Mutating a nanobody against a bacterial nitroreductase domain-containing protein

The target is a bacterial nitroreductase domain-containing protein.

Target sequence: MSADSSAVVDQIIRDRRTTKVLAPEPLDVPAERDWTELFEDAAWAPFHRPADASHRQGSLDGIMPWRFHVLNAKLCRELREALADREAGKIRDMLASADLLVLATWLPNPAEVSSPNLYAGSLENMEHIAAASCAIQNVLLAATARNIPNYWSSGGVLRSVDVAERLGISPAEILLGAIFLFPEQTGEGVQVVHSKLRDQRTPLPSWVHTIEEIAAVS

Starting nanobody, numbered sequentially rather than by an antibody scheme: QVQLVESGGGLVQPGGSLRLSCAASGSISWFLYVGWYRQAPGEQRESVASMSWNGGTNYADSVKGRFTISRDNAKNTVALQMNSLKPEDTAVYYCHAARIDYYRLQQYWGQGTQVTVSS

Predicted starting complex, target first:
């Protein structure tokens, strides 16, 4: 008998939790794994508008307003070494332990801004960020369903122009998240850390407002 | 940090030409855009020409058809070819570049080079 699909979905959504796996020294590189199903699940995220033509001029020309730049475990270890002289905080220890790193970017329109802002504060860009966030959340849920510990980092040093150059990431893309996927089981000396905010979610009435009537407009 | 140094300014008669050059101390291939601004005495600094990371160009209406921006990524230089110069083109011209780094749009400015168009 299969579980009820709504119960399965609810369980996966509620099981997803911030999990950081911090290794002081590089873990062995695992056998290659096929991650295609996670990316297929991300592809089904909704989006309201296609990426602007300026973002579709090269080989990485997908219609979705996001890009994934993917490093396997070997490349995570190599990136850790390339950043050895940088302030990396916990990212250094997560590069030592990760089985996969996804640098998930979103694509601002216009790509060029002349102000000190990182991107234009427009409805279109709000929609692009939301779409890219949906793609990321699909990866987190798909990983959780497979018992893969996962973490959406804001990126720290991985947001630097140095990292973008090393990885061939377009200067017009904006990092939305560094998504770490970790081994399910680890050895001694590896620290596993969870978010403390998980249990501070406030009750439904604090953010769900049921509309009881629609007021007349004069 | 990237430094930008302009050269090629000077005195020229109306209808003449000048080529400005901007040397960058680091790679310009990773800038979101590069370009030129100018400022006449008592005026606000204004955009003259820019080039995007993908080669797209934009020009102020007052210089369209007369000025051409180009770049050479191998030499880390940005150039502005200025033809059919007019007295109103007299200004200090600044090389400008921007790139995304960490959490903000980083902007870089040269020291400026004087262009004087006078009969």
């Amino acid at each position: 008998m299969s579980a009820d699909s709504s119960a399965v979905v609810d369980q996966i959504i509620r099981d997803r939790r911030t999990t950081k796996v911090l290794a002081p020294e590089p873990l062995d590189v695992p056998a290659e794994r096929d991650w295609t199903e996670l990316f297929e699940d991300a592809a089904w995220a909704p989006f309201h508008r296609p990426a602007d033509a300026s973002h579709r001029q090269g080989s990485l020309d997908g219609i979705m307003p996001w890009r994934f730049h993917v490093l396997n475990a070997k490349l995570c270890r190599e990136l850790r070494e390339a950043l050895a002289d940088r302030e990396a905080g916990k990212i250094r220890d997560m590069l030592a332990s990760a089985d996969l790193l996804v640098l998930a970017t979103w694509l601002p329109n216009p790509a060029e801004v002349s102000s000190p802002n990182l991107y234009a504060g427009s409805l279109e860009n709000m929609e692009h960020i939301a779409a890219a966030s949906c793609a990321i959340q699909n990866v987190l849920l798909a990983a959780t369903a497979r018992n893969i510990p996962n973490y959406w980092s804001s990126g720290g040093v991985l947001r630097s122009v140095d990292v973008a150059e090393r990885l061939g990431i377009s200067p017009a893309e904006i990092l939305l998240g560094a998504i770490f996927l970790f081994p399910e089981q680890t050895g001694e000396g590896v620290q596993v850390v969870h978010s403390k905010l998980r249990d501070q979610r406030t009750p439904l009435p604090s953010w769900v407002h049921t509309i009881e009537e629609i007021a007349a407009v004069s | 940090q990237v430094q930008l140094v302009e050269s090629g300014g000077g005195l020229v008669q109306p209808g003449g030409s000048l080529r400005l050059s901007c040397a960058a101390s680091g790679s310009i291939s990773w800038f979101l855009y590069v370009g030129w601004y100018r400022q006449a005495p008592g005026e606000q600094r204004e955009s003259v020409a820019s080039m995007s990371w993908n080669g797209g160009t934009n020009y102020a209406d007052s210089v369209k058809g007369r000025f051409t921006i180009s770049r050479d990524n191998a030499k880390n230089t940005v150039a502005l070819q200025m033809n059919s110069l007019k007295p109103e083109d007299t200004a200090v011209y600044y090389c400008h570049a921007a790139r995304i780094d960490y959490y903000r749009l980083q902007q870089y400015w040269g020291q400026g080079t004087q262009v004087t168009v006078s009969s």

All structures and binding effects described here are computed predictions, not measurements.

Design 1. Mutating the binder from D to Q at position 101 and R to V at position 104 is expected to lower affinity sharply relative to the starting nanobody, our reference. In CDR3, D101 lies against target V161 and hydrogen-bonds to its backbone, while R104 only grazes target L118. The variant cannot be placed reliably on the target. D101 has more to lose, but the pair does not separate the two effects.

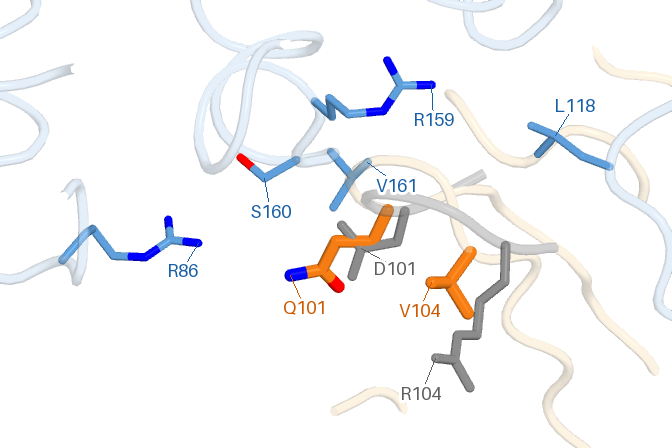
D to Q at 101 and R to V at 104, overlaid on the reference pose near target L118 and V161, with old side chains gray, new ones orange and target residues blue. In every panel, a dashed line is a polar contact in that particular model; some don't hold up in repeat predictions, and the text doesn't count them.

Design 2. The variant with R to G at position 99, built from the reference, is predicted to be the weaker binder. R99 in CDR3 rests against target V161, whereas glycine makes no lasting contact. Uncovering the valine probably accounts for the cost, and a more flexible loop may add to it.

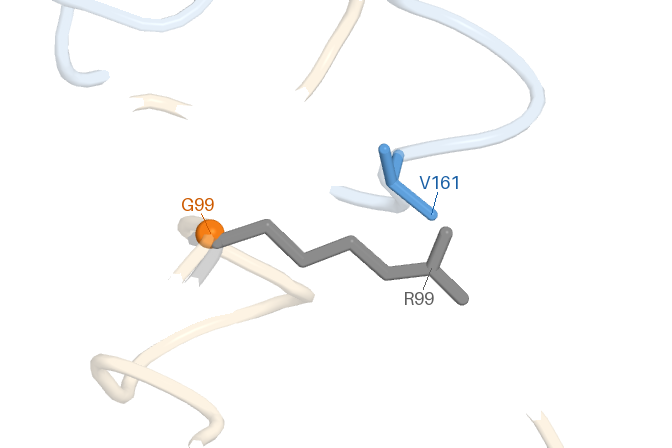
R to G at 99, beside target V161.

Design 3. For Y to L at position 102, the prediction is impaired binding. This CDR3 tyrosine hydrogen-bonds to target R86 and lies across G156, V157 and S160. Leucine keeps the main-chain hydrogen bonds to target R159 and the contact with S160, but loses the rest, as one might expect of a shorter side chain with no hydroxyl.

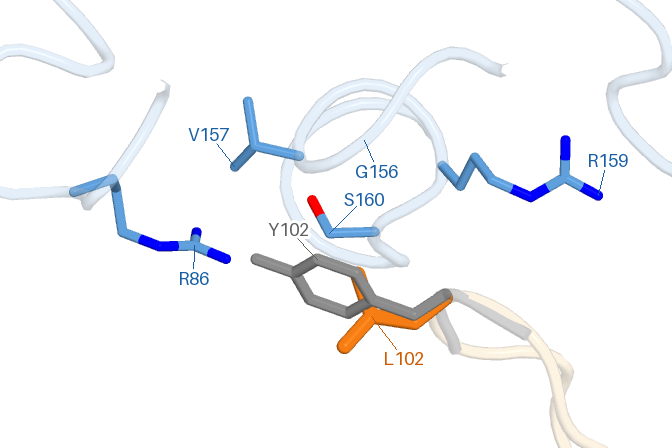
Y to L at 102, with target R86, G156, V157, R159 and S160.

Design 4. Combining S to N at position 52 with R to Y at position 99 is expected to leave affinity about the same, so the reference stands. In CDR2, position 52 gives up its hydrogen bond to target E112, while Y99 still covers target V161. Binder N54 and Q107 gain hydrogen bonds to the backbone of target S54 and S115, respectively, which may offset the loss.

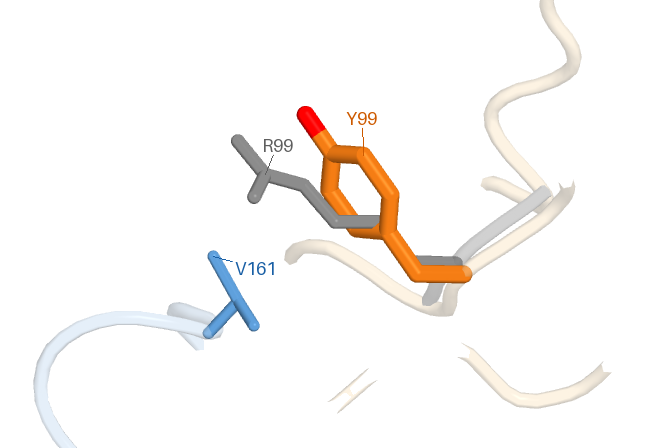
R to Y at 99, beside target V161.

Design 5. With D to S at position 101 alone, the nanobody is modelled as a much weaker binder than the reference. No dependable binding mode emerges. This isolates the aspartate, and suggests that the shorter, neutral serine cannot reproduce its fit against target V161 and that residue's backbone.

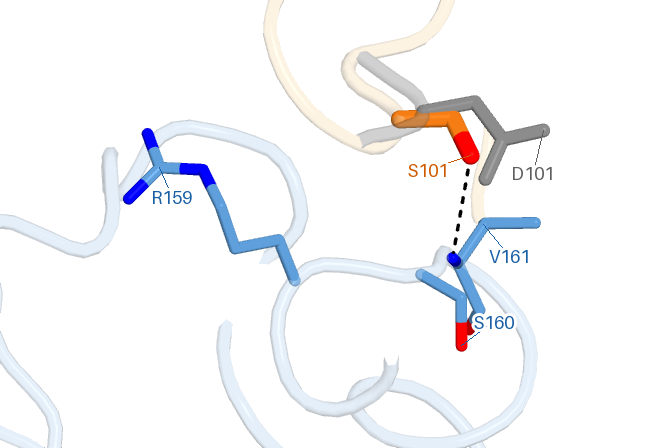
D to S at 101, with target R159, S160 and V161.

Design 6. The computed result for W to R at position 53 is severely impaired binding. W53 in CDR2 sits against target S54, A111, P171 and A172, a patch of small, mostly nonpolar side chains. A long, positively charged residue may suit it poorly, but the variant's placement is too uncertain to show how.

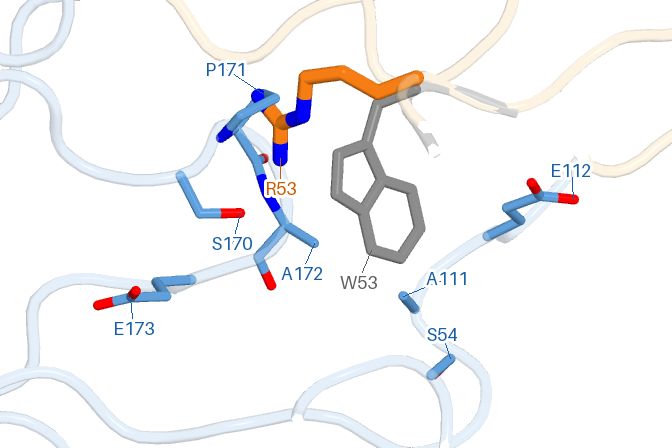
W to R at 53, overlaid on the reference pose near target S54, A111, P171 and A172.

Design 7. Changing W to D at position 30 and I to W at position 100 is expected to reduce affinity greatly. In the reference, W30 of CDR1 contacts target E165, G168 and P171, and I100 of CDR3 nestles against target L118 and I174. The variant finds no convincing orientation. Aspartate could repel target E165, and tryptophan could crowd the isoleucine's site, so either mutation or both may be responsible.

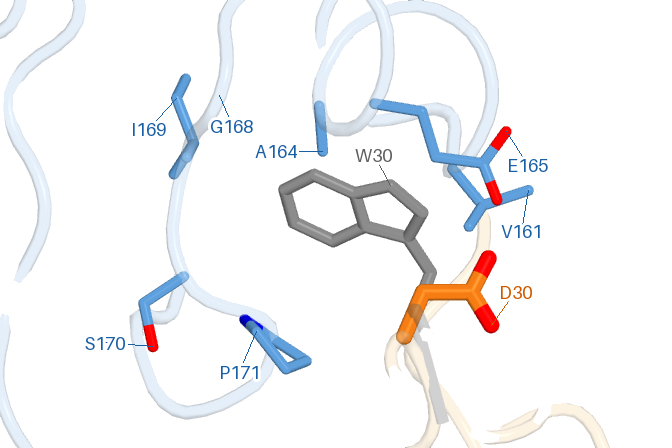
W to D at 30, with target E165, G168, P171 and their neighbours.

Design 8. Built from the reference, the variant with D to P at position 101 and Y to G at position 102 is predicted to bind far more weakly. It removes the side chains that engage target V161 and R86, and yields no trustworthy complex. Proline next to glycine may also reshape the main chain that pairs with target R159, though the individual effects are unresolved.

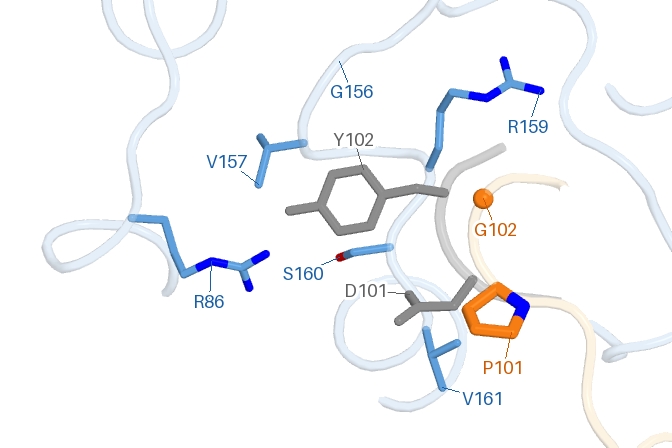
D to P at 101 and Y to G at 102, near target R86, R159 and V161.

Design 9. For Y to R at position 103 with L to N at position 105, modelling gives heavily impaired binding. In the reference CDR3, Y103 leans on target R159 and L105 on target V113; the new contacts cannot be assigned with confidence. Placing one arginine beside another and a polar amide against a valine are both plausible penalties.

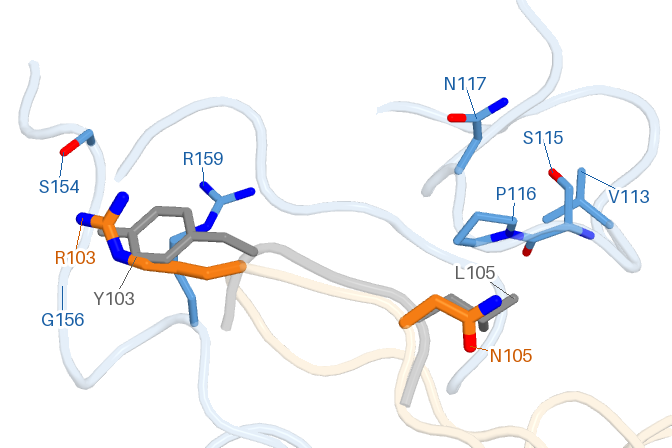
Y to R at 103 and L to N at 105, overlaid on the reference pose near target V113, P116, N117 and R159.

Design 10. Mutating Y to H at position 102 and L to F at position 105 is expected to lower affinity steeply. Again there is no reliable bound structure to inspect. Histidine may fall short of target R86, and phenylalanine may be too bulky where leucine meets target V113, but neither idea is tested alone.

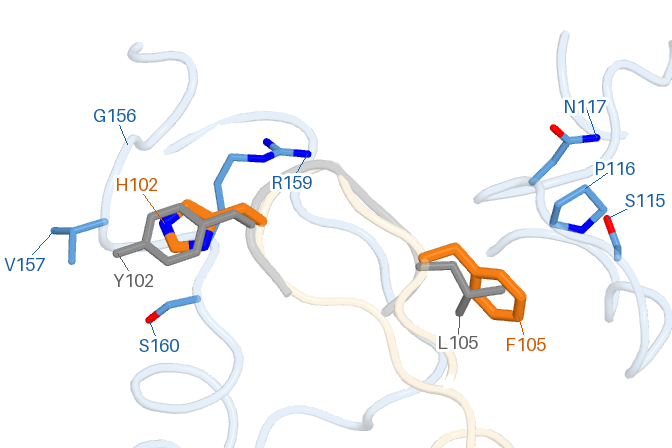
Y to H at 102 and L to F at 105, near target P116, N117, V157 and R159.

Design 11. The variant with S to I at position 52 and Y to N at position 102 is predicted to bind about as well as the reference, and is not carried forward. It loses the hydrogen bonds to target E112 and R86, along with the tyrosine's packing. However, N102 keeps the main-chain pairing with target R159 and also bonds to it through its side chain. Binder Y103 picks up target I174 and the backbone of L175, and binder N54 bonds to the backbone of target S54. These gains may explain why this pair is tolerated when leucine at 102 is not.

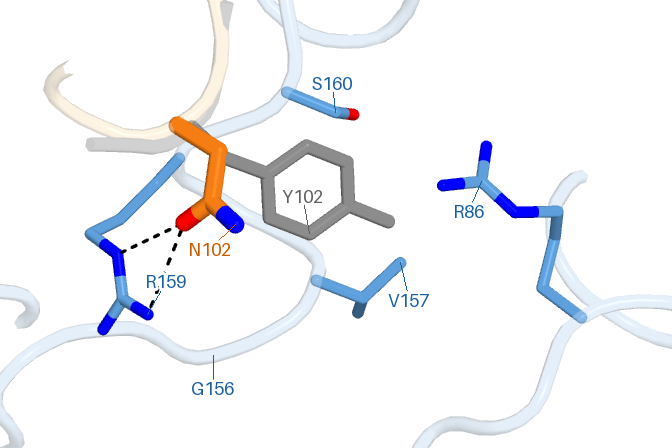
Y to N at 102, with target R86, V157, R159 and S160.

Design 12. The prediction for R to K at position 99 is impaired binding. Lysine keeps both the charge and the contact with target V161, so the contacts do not explain the drop. Taken with glycine and tyrosine, it hints that a broad, flat group matters more here than charge.

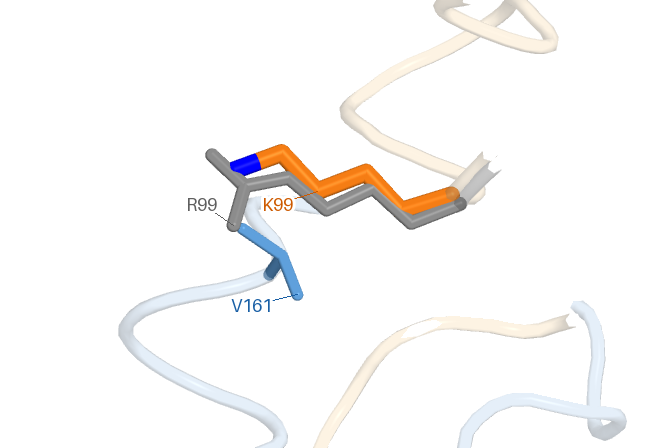
R to K at 99, beside target V161.

Design 13. Changing W to M at position 30 is expected to raise affinity, and this design becomes the reference. Methionine retains target E165 and P171, leaves G168, and reaches V161 and A164. Its flexible, nonpolar chain seems to fit this helical surface better than the rigid indole. Nearby, binder S27 and S29 gain hydrogen bonds to target E165, and binder L32 meets target E112.

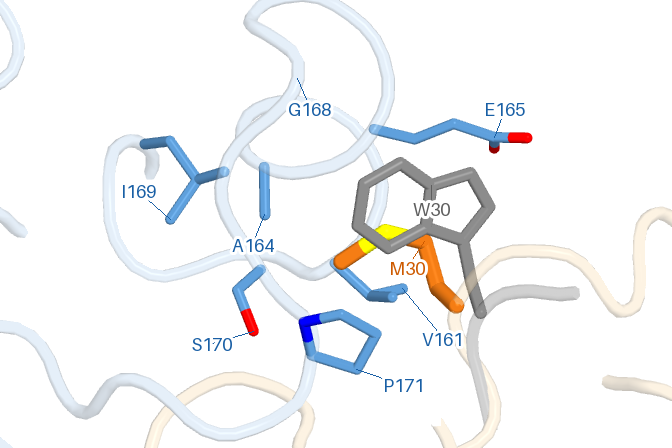
W to M at 30, with target V161, A164, E165, G168 and P171.

Design 14. Made from the M30 reference, the variant with W to D at position 53 is computed to be neither clearly stronger nor weaker, and is set aside. Aspartate keeps target P171 but loses S54 and A172. Binder Y33 shifts from target E112 to V113 and the backbone of A111, and binder S50 also reaches V113. Meanwhile, binder S27 and L32 let go of target E165 and E112, respectively. The indole thus appears dispensable, and the contrast with arginine may reflect length or charge, although the backgrounds differ.

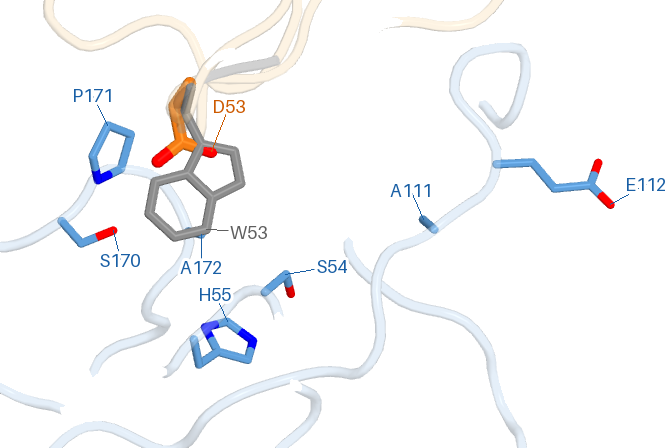
W to D at 53, near target S54, A111, E112, P171 and A172.

Design 15. For S to Y at position 27, the modelled effect is impaired binding. The CDR1 serine's hydrogen bond to target E165 gives way to simple packing, and binder S29 loses its bond to the same glutamate. A small hydroxyl-bearing residue probably meets this carboxylate more easily than a large ring does.

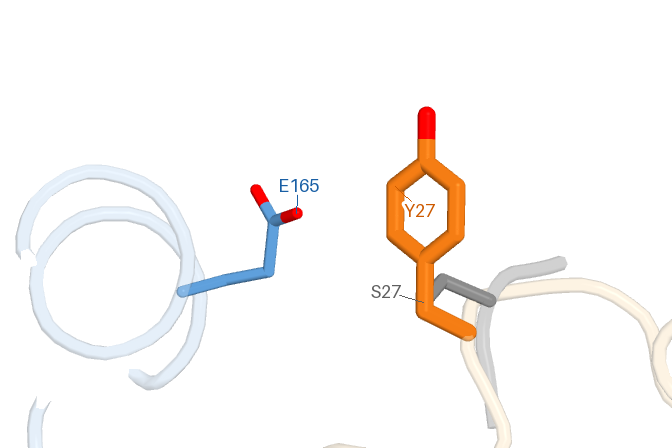
S to Y at 27, beside target E165.

Design 16. Together, I to V at position 28 and A to V at position 98 are expected to increase affinity, and both join M30 in the reference. Neither position, in CDR1 and CDR3 respectively, holds a steady contact with the target before or after, so the effect is presumably indirect, perhaps through loop positioning. Binder Y33 trades target E112 for V113 and a hydrogen bond to the A111 backbone, and binder W53 adds target P110. Binder S29 and L32 release target E165 and E112, respectively. Neither mutation can be credited alone.

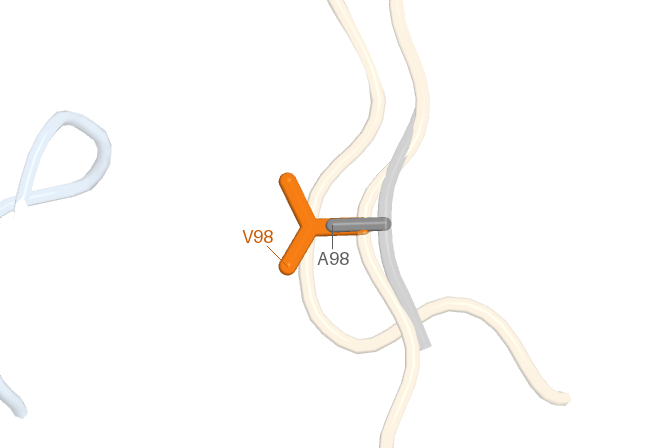
A to V at 98, with no target residue close enough to draw.

Design 17. The variant with I to F at position 100, built from this updated reference, is predicted to be much the weaker binder. Phenylalanine still touches target L118 but no longer I174, and binder W53 loses target P110. Both residues at 100 are hydrophobic, so shape is the likelier problem, consistent with the earlier pair that put tryptophan here.

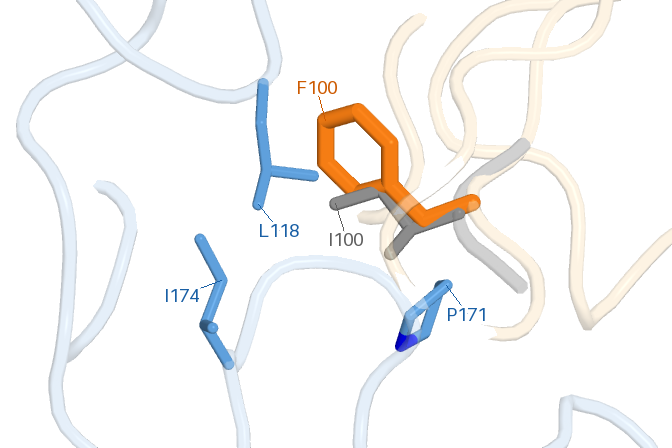
I to F at 100, with target L118, P171 and I174.

Design 18. For S to K at position 29 with Y to N at position 103, the prediction is improved binding, and both are kept. Position 29 only brushes target P171, before and after. N103 stays against target R159 and adds a hydrogen bond to the backbone of L175, while binder I100 slips off target I174. The new bond is an attractive explanation, but a contribution from the lysine cannot be excluded.

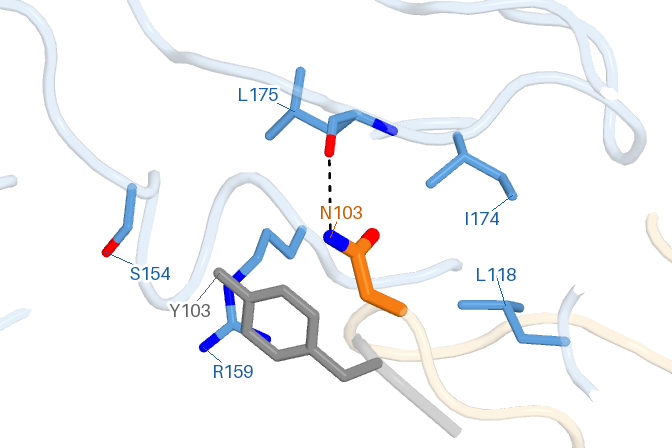
Y to N at 103, with target L118, R159, I174 and L175.

Design 18 is the best overall and is predicted to bind far better than the starting nanobody. It carries I to V at position 28, S to K at 29, W to M at 30, A to V at 98 and Y to N at 103.

Final sequence: QVQLVESGGGLVQPGGSLRLSCAASGSVKMFLYVGWYRQAPGEQRESVASMSWNGGTNYADSVKGRFTISRDNAKNTVALQMNSLKPEDTAVYYCHAVRIDYNRLQQYWGQGTQVTVSS

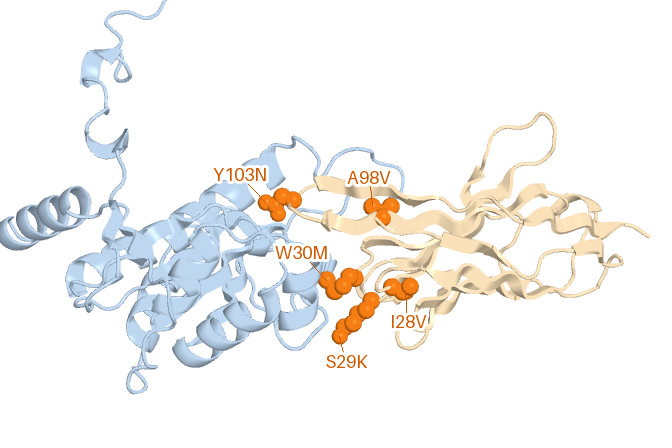
The final complex, with the target pale blue, the binder pale orange and the side chains that differ from the start as orange spheres.

The predictions favor a binder whose CDR3 is anchored on the target stretch from R159 to V161. That means aspartate at binder position 101, a broad side chain such as arginine at 99, and isoleucine rather than an aromatic at 100, against target L118. Position 102 pairs its main chain with target R159 and appears to want a hydrogen-bonding side chain too: tyrosine reaches target R86, and asparagine is tolerated in one combination. Asparagine at 103, introduced with lysine at 29, reaches the target L175 backbone, while leucine at 105 ends up against target P116 and N117.

In CDR1, they favor flexible, nonpolar methionine at 30 and a small hydrogen-bond donor at 27 for target E165. With the paired valines at 28 and 98, binder Y33 engages target A111 and V113. CDR2 looks more forgiving, with either tryptophan or aspartate at 53 beside target P171. The single substitutions the predictions argue against most strongly are arginine at 53, phenylalanine at 100 and serine at 101, followed by tyrosine at 27, glycine or lysine at 99, and leucine at 102.